Researcher: The target is a pectinesterase from Klebsiella: MTNSGVQNRLQVNRQTRTLVSNSYIEGDVDIVSGRGAVVFDNTDFRVVNSRTQKEGYVFAPATLKSVTYGFLAINSRFTASGDNVAQLGRSLDVDGNTNGQVVIRDSVINEGFNIAKPWADAVGSNRPFSGNTGTAGCQRQPAA

The starting binder is a nanobody, numbered sequentially along its chain: EVQLVESGGGLVQAGGSLRLSCVASGIDIEDDLVAWYRQPPGNERDWVATIYEDINSSADSVKGRFTVSRDNAKNTLYLQMNSLEPEDTATYYCWDNYFEIWGQGTLVTVSS

Predicted starting complex, target first:
């Protein structure tokens, strides 16, 4: 029996703003996704390789085009099990009409996340990542 | 057990239509990005169409002819294929992004 599960999966509701603080979230693929906006404060994000050898992803925004902002993480920590084995996000921009934004501020990101290409192309189409992405005031740490 | 089961394939004349179904069991697909792929004989698997919530997209080669949709009450993904051409001959697979699982495929043969 194949293990197709993810330990945590967070779907962000449409046209809502959600705050998550002081939390620990662990998963492998598209751990945080959905059509709304969310702020994470003081939260640990851990990418584990719980399935076949495949690149991991924390954020998968499909935020409605009418929503000004998307996913924000502040004062948080991002780790993955291994070096350069994960990406921070990839858009679920199926038709080019989503505002898949991910901003990470004042956070620590370990070397398990790809430095040169932290954001992957959109899933389910041949479109590039269509939203704004960025890191500000973040520190990189060696894996382990 | 989680599985995706495609049906609706068969032999059809060029210019004809078919509707493929992909029934999911063991999971709900309504919150997932789900897609159709196809593998022409002797070729690699190619992306056909994707649906996520209320948005969808399709490959340029099928745009205007194929329509992806789903019925969440039946936990089923559909592909309506119109104006079929011999180049559309392939095994068609459905795929769920979140669970990273494929169906077994359904063969579509378009004769000239």
């Amino acid at each position: 029996m194949t293990n197709s599960g993810v330990q945590n999966r967070l779907q962000v509701n449409r046209q809502t703003r959600t705050l998550v603080s002081n939390s620990y979230i662990e998963g492998d693929v598209d751990i945080v996704s959905g059509r709304g906006a969310v702020v994470f404060d003081n939260t640990d994000f851990r990418v584990v390789n719980s399935r076949t050898q495949k690149e991991g992803y924390v954020f998968a925004p499909a935020t409605l085009k009418s929503v000004t902002y998307g996913f924000l993480a502040i004062n948080s920590r991002f780790t993955a099990s291994g070096d350069n084995v994960a990406q921070l996000g990839r858009s679920l921009d199926v038709d080019g009409n989503t505002n898949g934004q991910v901003v990470i501020r004042d956070s620590v990101i370990n070397e398990g996340f790809n430095i040169a290409k932290p954001w992957a192309d959109a899933v389910g189409s041949n479109r590039p990542f269509s939203g704004n992405t960025g890191t500000a005031g973040c520190q990189r740490q060696p894996a382990a | 057990e989680v599985q995706l089961v495609e049906s609706g394939g068969g032999l059809v004349q060029a210019g004809g239509s078919l509707r493929l179904s992909c029934v999911a069991s063991g999971i709900d697909i309504e919150d997932d990005l789900v897609a159709w792929y196809r593998q022409p004989p002797g070729n690699e698997r190619d992306w056909v169409a994707t649906i996520y919530e209320d948005i969808n997209s399709s490959a340029d080669s099928v745009k205007g002819r194929f329509t992806v949709s789903r019925d969440n009450a039946k936990n089923t993904l559909y592909l309506q294929m119109n104006s079929l051409e011999p180049e559309d001959t392939a095994t068609y697979y459905c795929w769920d992004n979140y669970f990273e699982i494929w169906g077994q495929g359904t063969l579509v043969t378009v004769s000239s």

Where do they meet?

Modeller: On target loops rich in basic residues, including R9, R14, R51, K54 and R90, with hydrophobic patches around V29, L92, V94 and V123. All three binder CDRs take part, with some framework. The structures and binding effects here are inferred by computation, not observed.

Researcher: What does Y98R in CDR3 do?

Modeller: Predicted affinity is much higher, and this becomes the working design. Tyrosine rested against target V6 and R9. In an adjusted pose, arginine lies along target R9, V29 and D30 and hydrogen-bonds to V29's backbone, while its own backbone bond moves from target R51 to R90. That fit apparently outweighs the positive charges of nearby R9 and R51.

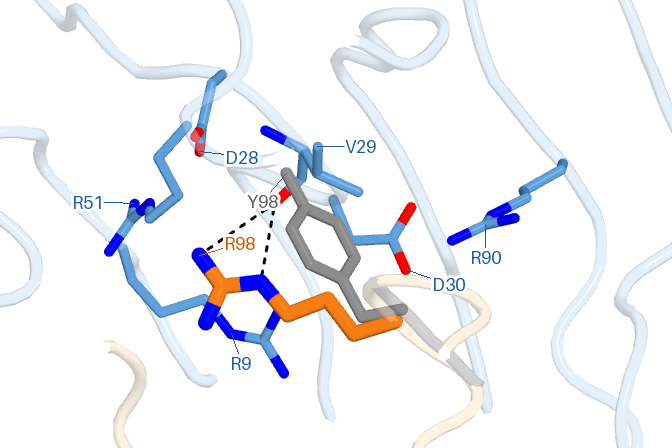
Y98R near target R9, V29 and D30, with the old binder overlaid on the new pose; old side chains are gray, new ones orange and target residues blue. Dashes in these pictures mark polar contacts in a single prediction; the text counts only contacts that most of the models share.

Researcher: And Y52Q in CDR2?

Modeller: It scores far below the working design. Tyrosine hydrogen-bonds to target Q11, S33 and the G34 backbone, while touching R35, A62, L92 and V94. Glutamine keeps only S33 and R35, probably because it lacks the ring's reach and broad surface.

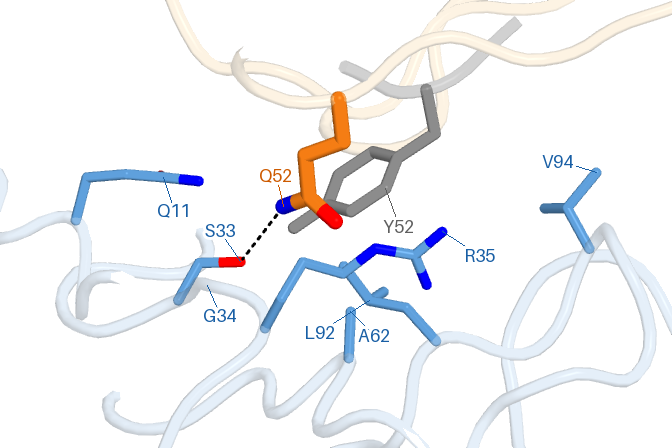
Y52Q beside target Q11, S33, R35 and V94.

Researcher: What about W95T with R98K, both in CDR3?

Modeller: The modelled interaction gets weaker. Threonine gives up tryptophan's contact with target V123 and G124. Lysine keeps the charge but loses the packing against target R9 and the bond to V29's backbone. Either could be responsible.

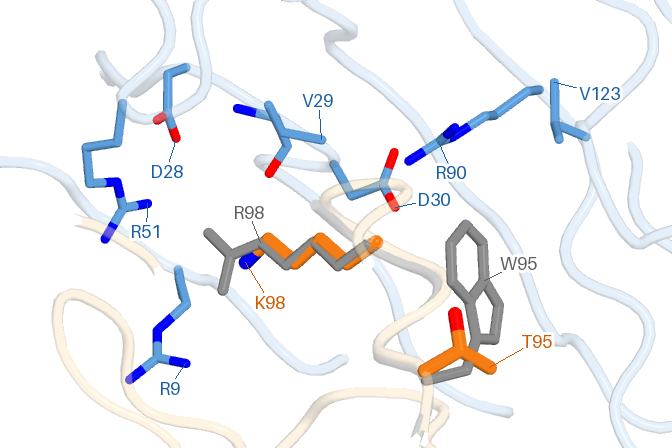
W95T and R98K with target V29, D30 and V123.

Researcher: How do D28T in CDR1 and I101T in CDR3 fare?

Modeller: This is expected to be a weaker binder. Binder position 28 has no persistent contact either way, and isoleucine only grazed target K54. A few contacts disappear elsewhere, but the direct changes explain little.

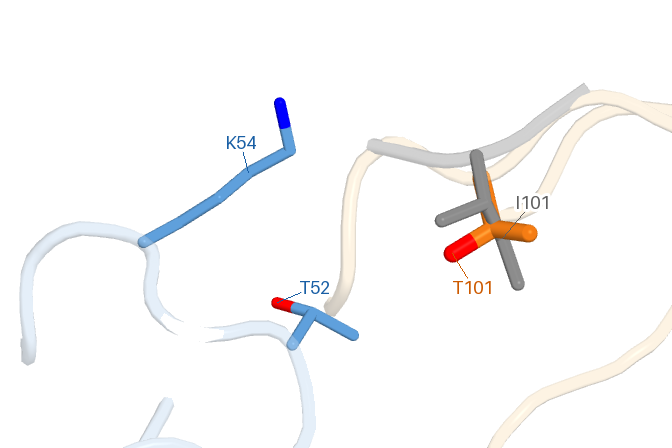
I101T near target T52 and K54.

Researcher: And F99E in CDR3?

Modeller: Predicted affinity is much lower. Phenylalanine nestles against target V29, R51 and T52, with a backbone hydrogen bond to K54. Glutamate trades all that for a salt bridge to R51, and the binder repositions. Charge pairing seems a poor substitute for the ring here.

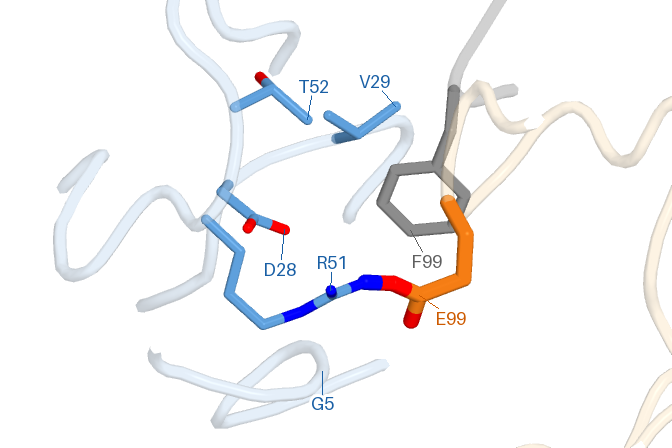
F99E beside target V29, R51 and T52.

Researcher: What about A35T in CDR1 with F99H?

Modeller: The pair scores below the working design. Neither residue at binder position 35 engages the target consistently. The more polar histidine loses phenylalanine's contacts and just brushes target Q53, a plausible cause that this trial does not isolate.

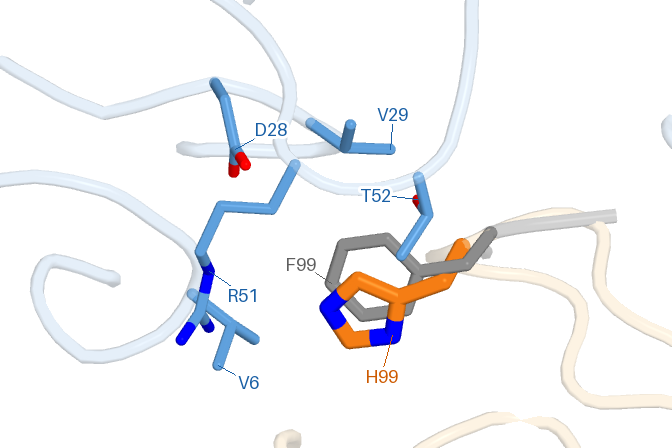
F99H near target V29, R51 and T52.

Researcher: Suppose L33S in CDR1 accompanies R98Y?

Modeller: The modelled interaction gets far weaker. No reliable pose emerges, so the new contacts are unknown. The replacements remove leucine, which lay against target L92 and V94, and undo the earlier arginine substitution. Both may contribute.

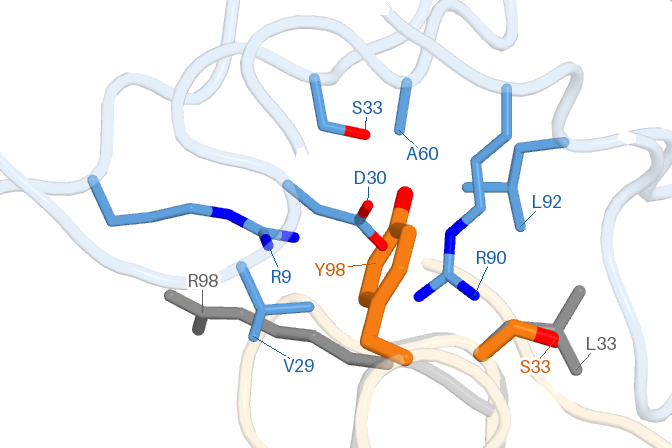
L33S and R98Y overlaid on the earlier pose, near target R9, V29 and L92.

Researcher: And D31N in CDR1?

Modeller: Predicted affinity is about the same, so the working design stays. Both residues touch target Q11 and bond to R9 through their backbone, which suggests the negative charge is dispensable.

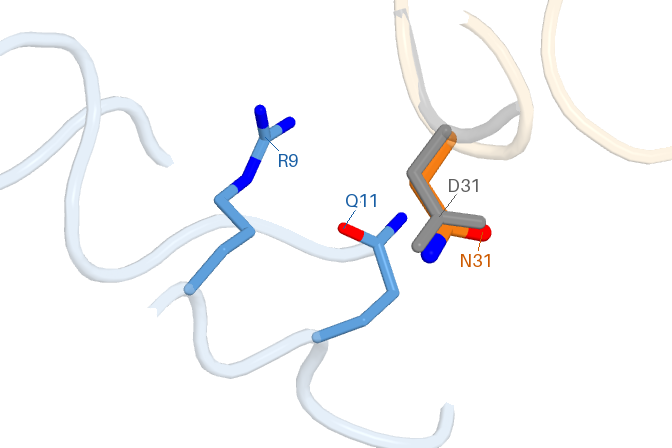
D31N beside target R9 and Q11.

Researcher: What does E100K in CDR3 do?

Modeller: A weaker binder is expected. The backbone bond to target K54 survives and a hydrogen bond to Y57 appears, but the salt bridge with R90 becomes a meeting of positive charges. That reversal probably costs more than the new bond provides.

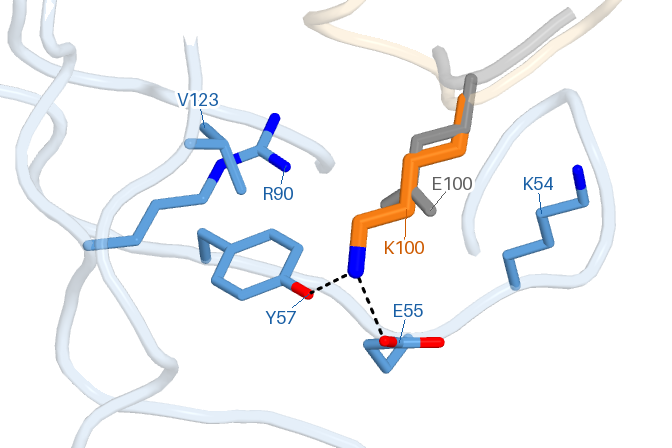
E100K among target K54, Y57 and R90.

Researcher: How about D31S in CDR1 with T50V in CDR2?

Modeller: They score level with the working design and are not kept. Serine preserves aspartate's contacts and adds a hydrogen bond to target R9. Valine skims target V94, where threonine had no lasting contact. These additions bring no evident net benefit.

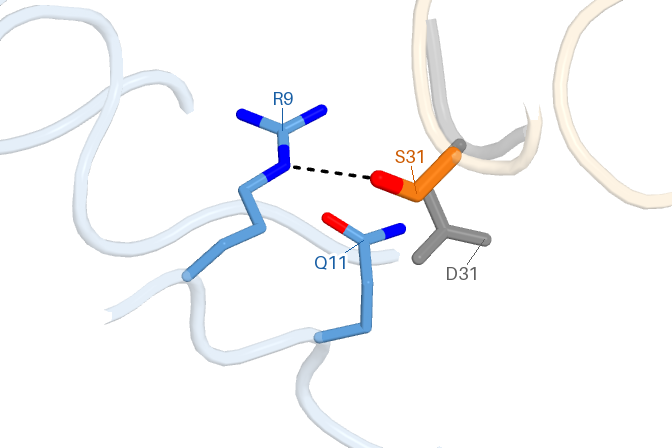
D31S beside target R9 and Q11.

Researcher: And R98H with F99Y in CDR3?

Modeller: Predicted affinity is far lower. The binder settles differently, with histidine still bonded to target V29's backbone but no longer engaging D30 or R90. Of phenylalanine's partners, tyrosine retains only target R51. The two effects cannot be separated.

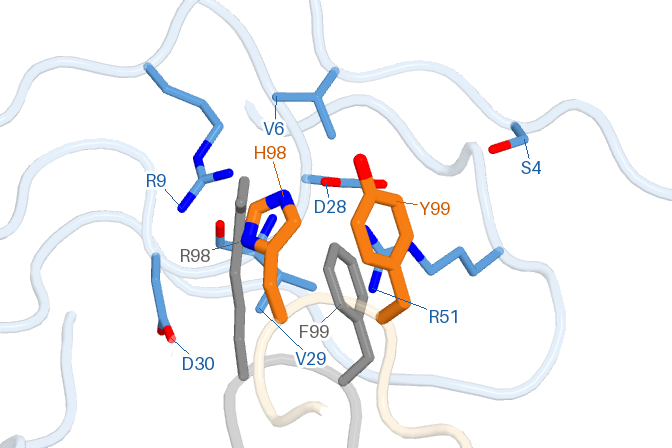
R98H and F99Y near target R9, V29, D30 and R51.

Researcher: What about Y52L in CDR2?

Modeller: The modelled interaction gets weaker. Leucine touches only target V94 and cannot make tyrosine's side-chain hydrogen bonds. Together with the glutamine result, this suggests the site favors a large ring and a polar tip combined.

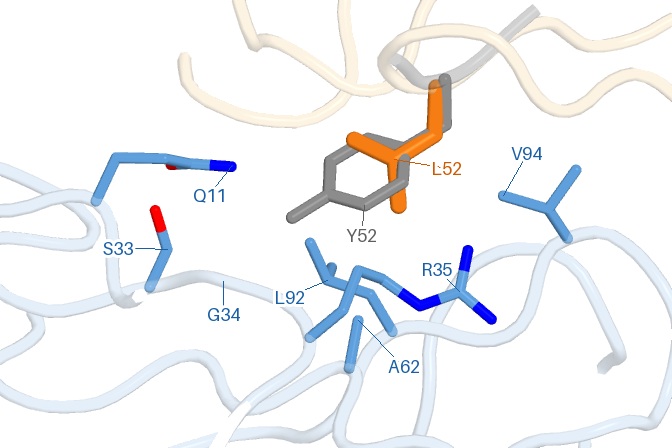
Y52L with target Q11, S33, L92 and V94.

Researcher: How do D32N in CDR1 and N97S in CDR3 fare?

Modeller: This is expected to be a stronger binder, and it becomes the working design. Position 32 exchanges its salt bridge with target R9 for a light touch. Serine gives up asparagine's contacts with target V123 and G124 but bonds to R90 through its backbone, while binder W47 meets target S125. The smaller residue may help the loop settle, though neither replacement is isolated.

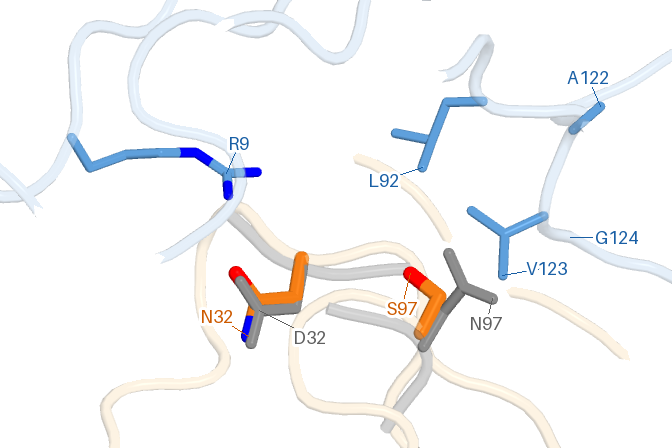
D32N and N97S with target R9, V123 and G124.

Researcher: And E53Q with I55T in CDR2?

Modeller: The pair scores above the working design and is carried forward. Glutamine keeps glutamate's hydrogen bond to target Q11 without the charge. Isoleucine loosely bordered target R35, V94 and D95, whereas threonine sits against V94. A compact polar residue may suit that mixed surface, but the credit could belong to either replacement.

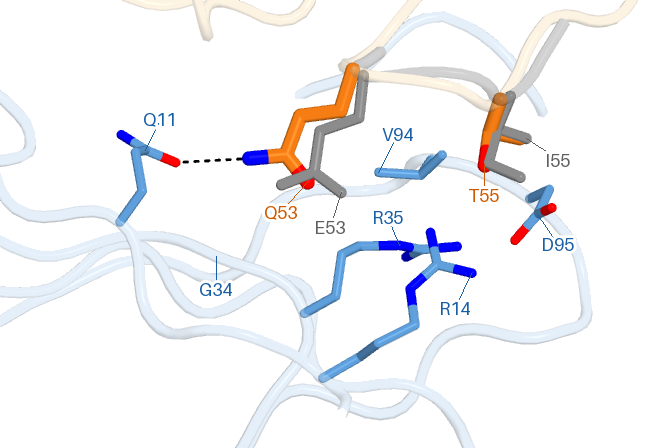
E53Q and I55T near target Q11, R35, V94 and D95.

Researcher: What about S97L with F99Y in CDR3?

Modeller: Predicted affinity is much lower. Leucine presses against target L92 and V123, which serine only grazed. Tyrosine gains hydrogen bonds to target D28 and R51 but loses the backbone bond to K54. Binder D31, Y52 and T55 each lose a contact, so the added bulk may disturb the wider fit.

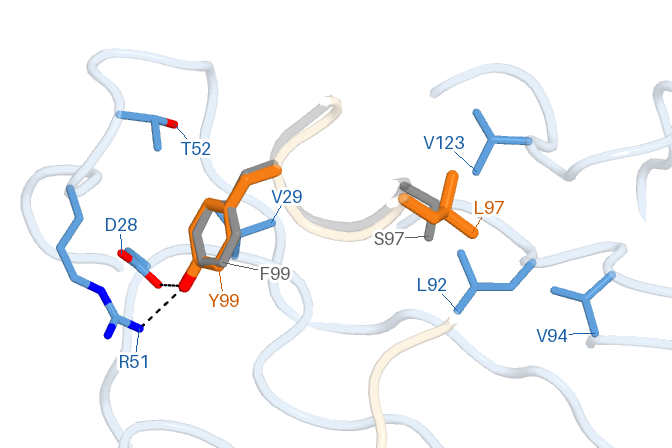
S97L and F99Y with target D28, R51, L92 and V123.

Researcher: And W95Y with F99S in CDR3?

Modeller: The modelled interaction gets much weaker. Tyrosine keeps target V123 but loses G124, and serine retains only a faint contact with target T52. Shrinking both residues probably removes too much packing surface, despite new hydrogen bonds elsewhere.

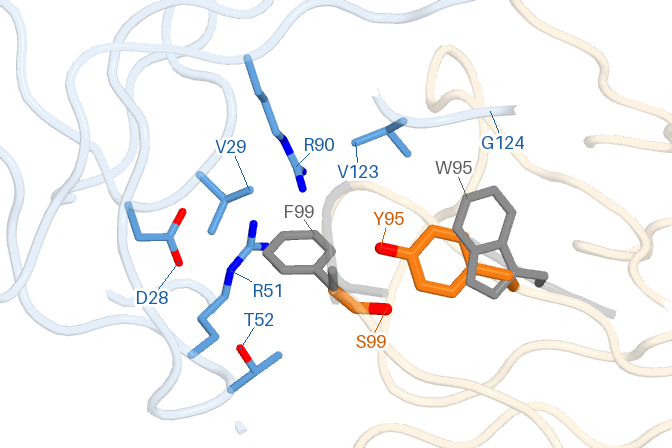
W95Y and F99S with target V29, T52, V123 and G124.

Researcher: How about G26E in CDR1 with R98M?

Modeller: That scores below the working design. Position 26 remains at the fringe of target R51. Methionine keeps arginine's packing and avoids its charge repulsion, but loses the bond to target V29's backbone. That loss may matter, as may replacing a flexible glycine.

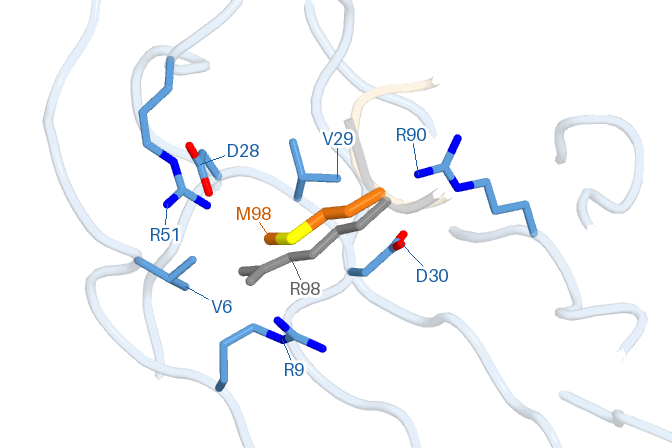
R98M beside target R9, V29 and D30.

Researcher: What does W95A in CDR3 do?

Modeller: A far weaker binder is expected. Alanine loses tryptophan's contact with target V123 and G124, and the nanobody adopts another pose. The large ring appears to help hold the binder in position.

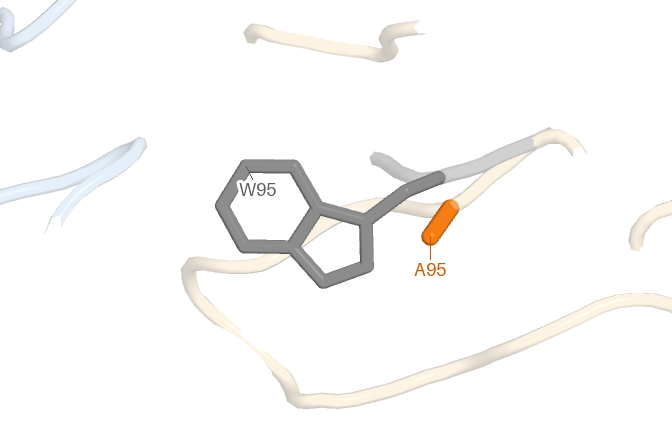
W95A with the old binder overlaid on the new pose and no target residue near enough to draw.

Researcher: Which design comes out best overall?

Modeller: The one carrying D32N, E53Q, I55T, N97S and Y98R. Its predicted affinity is much higher than the start's, with moderate confidence in the modelled interface. Its sequence is: EVQLVESGGGLVQAGGSLRLSCVASGIDIEDNLVAWYRQPPGNERDWVATIYQDTNSSADSVKGRFTVSRDNAKNTLYLQMNSLEPEDTATYYCWDSRFEIWGQGTLVTVSS

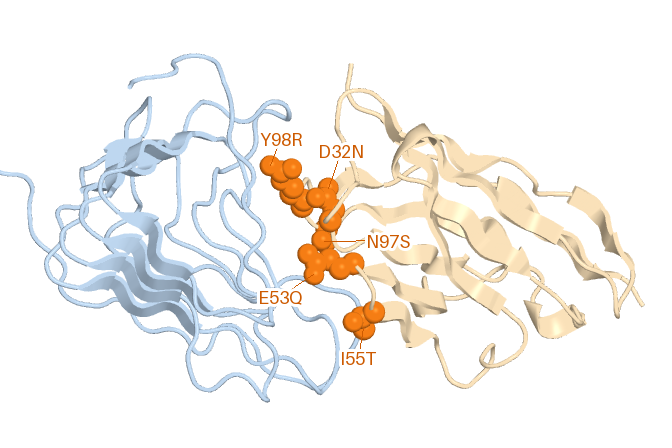
The final complex, with the target pale blue, the binder pale orange and side chains that differ from the start as orange spheres.

Researcher: What does this target want from a binder?

Modeller: The predictions favor three aromatic anchors: binder Y52, hydrogen-bonding to target Q11 and S33 while covering L92 and V94; W95 against target V123 and G124; and F99 against target V29, R51 and T52. They also favor arginine's long, hydrogen-bonding side chain at 98 and an acid at 100 facing target R90. Neutral polar residues at 32, 53, 55 and 97 are favored as pairs, while 31 tolerates small polar alternatives.

They argue against shrinking the anchors, putting a positive charge at 100, or making 99 more polar, where even tyrosine appears only in lower-scoring pairs. Although the site is rich in basic residues, fit appears to count for more than simply adding negative charge.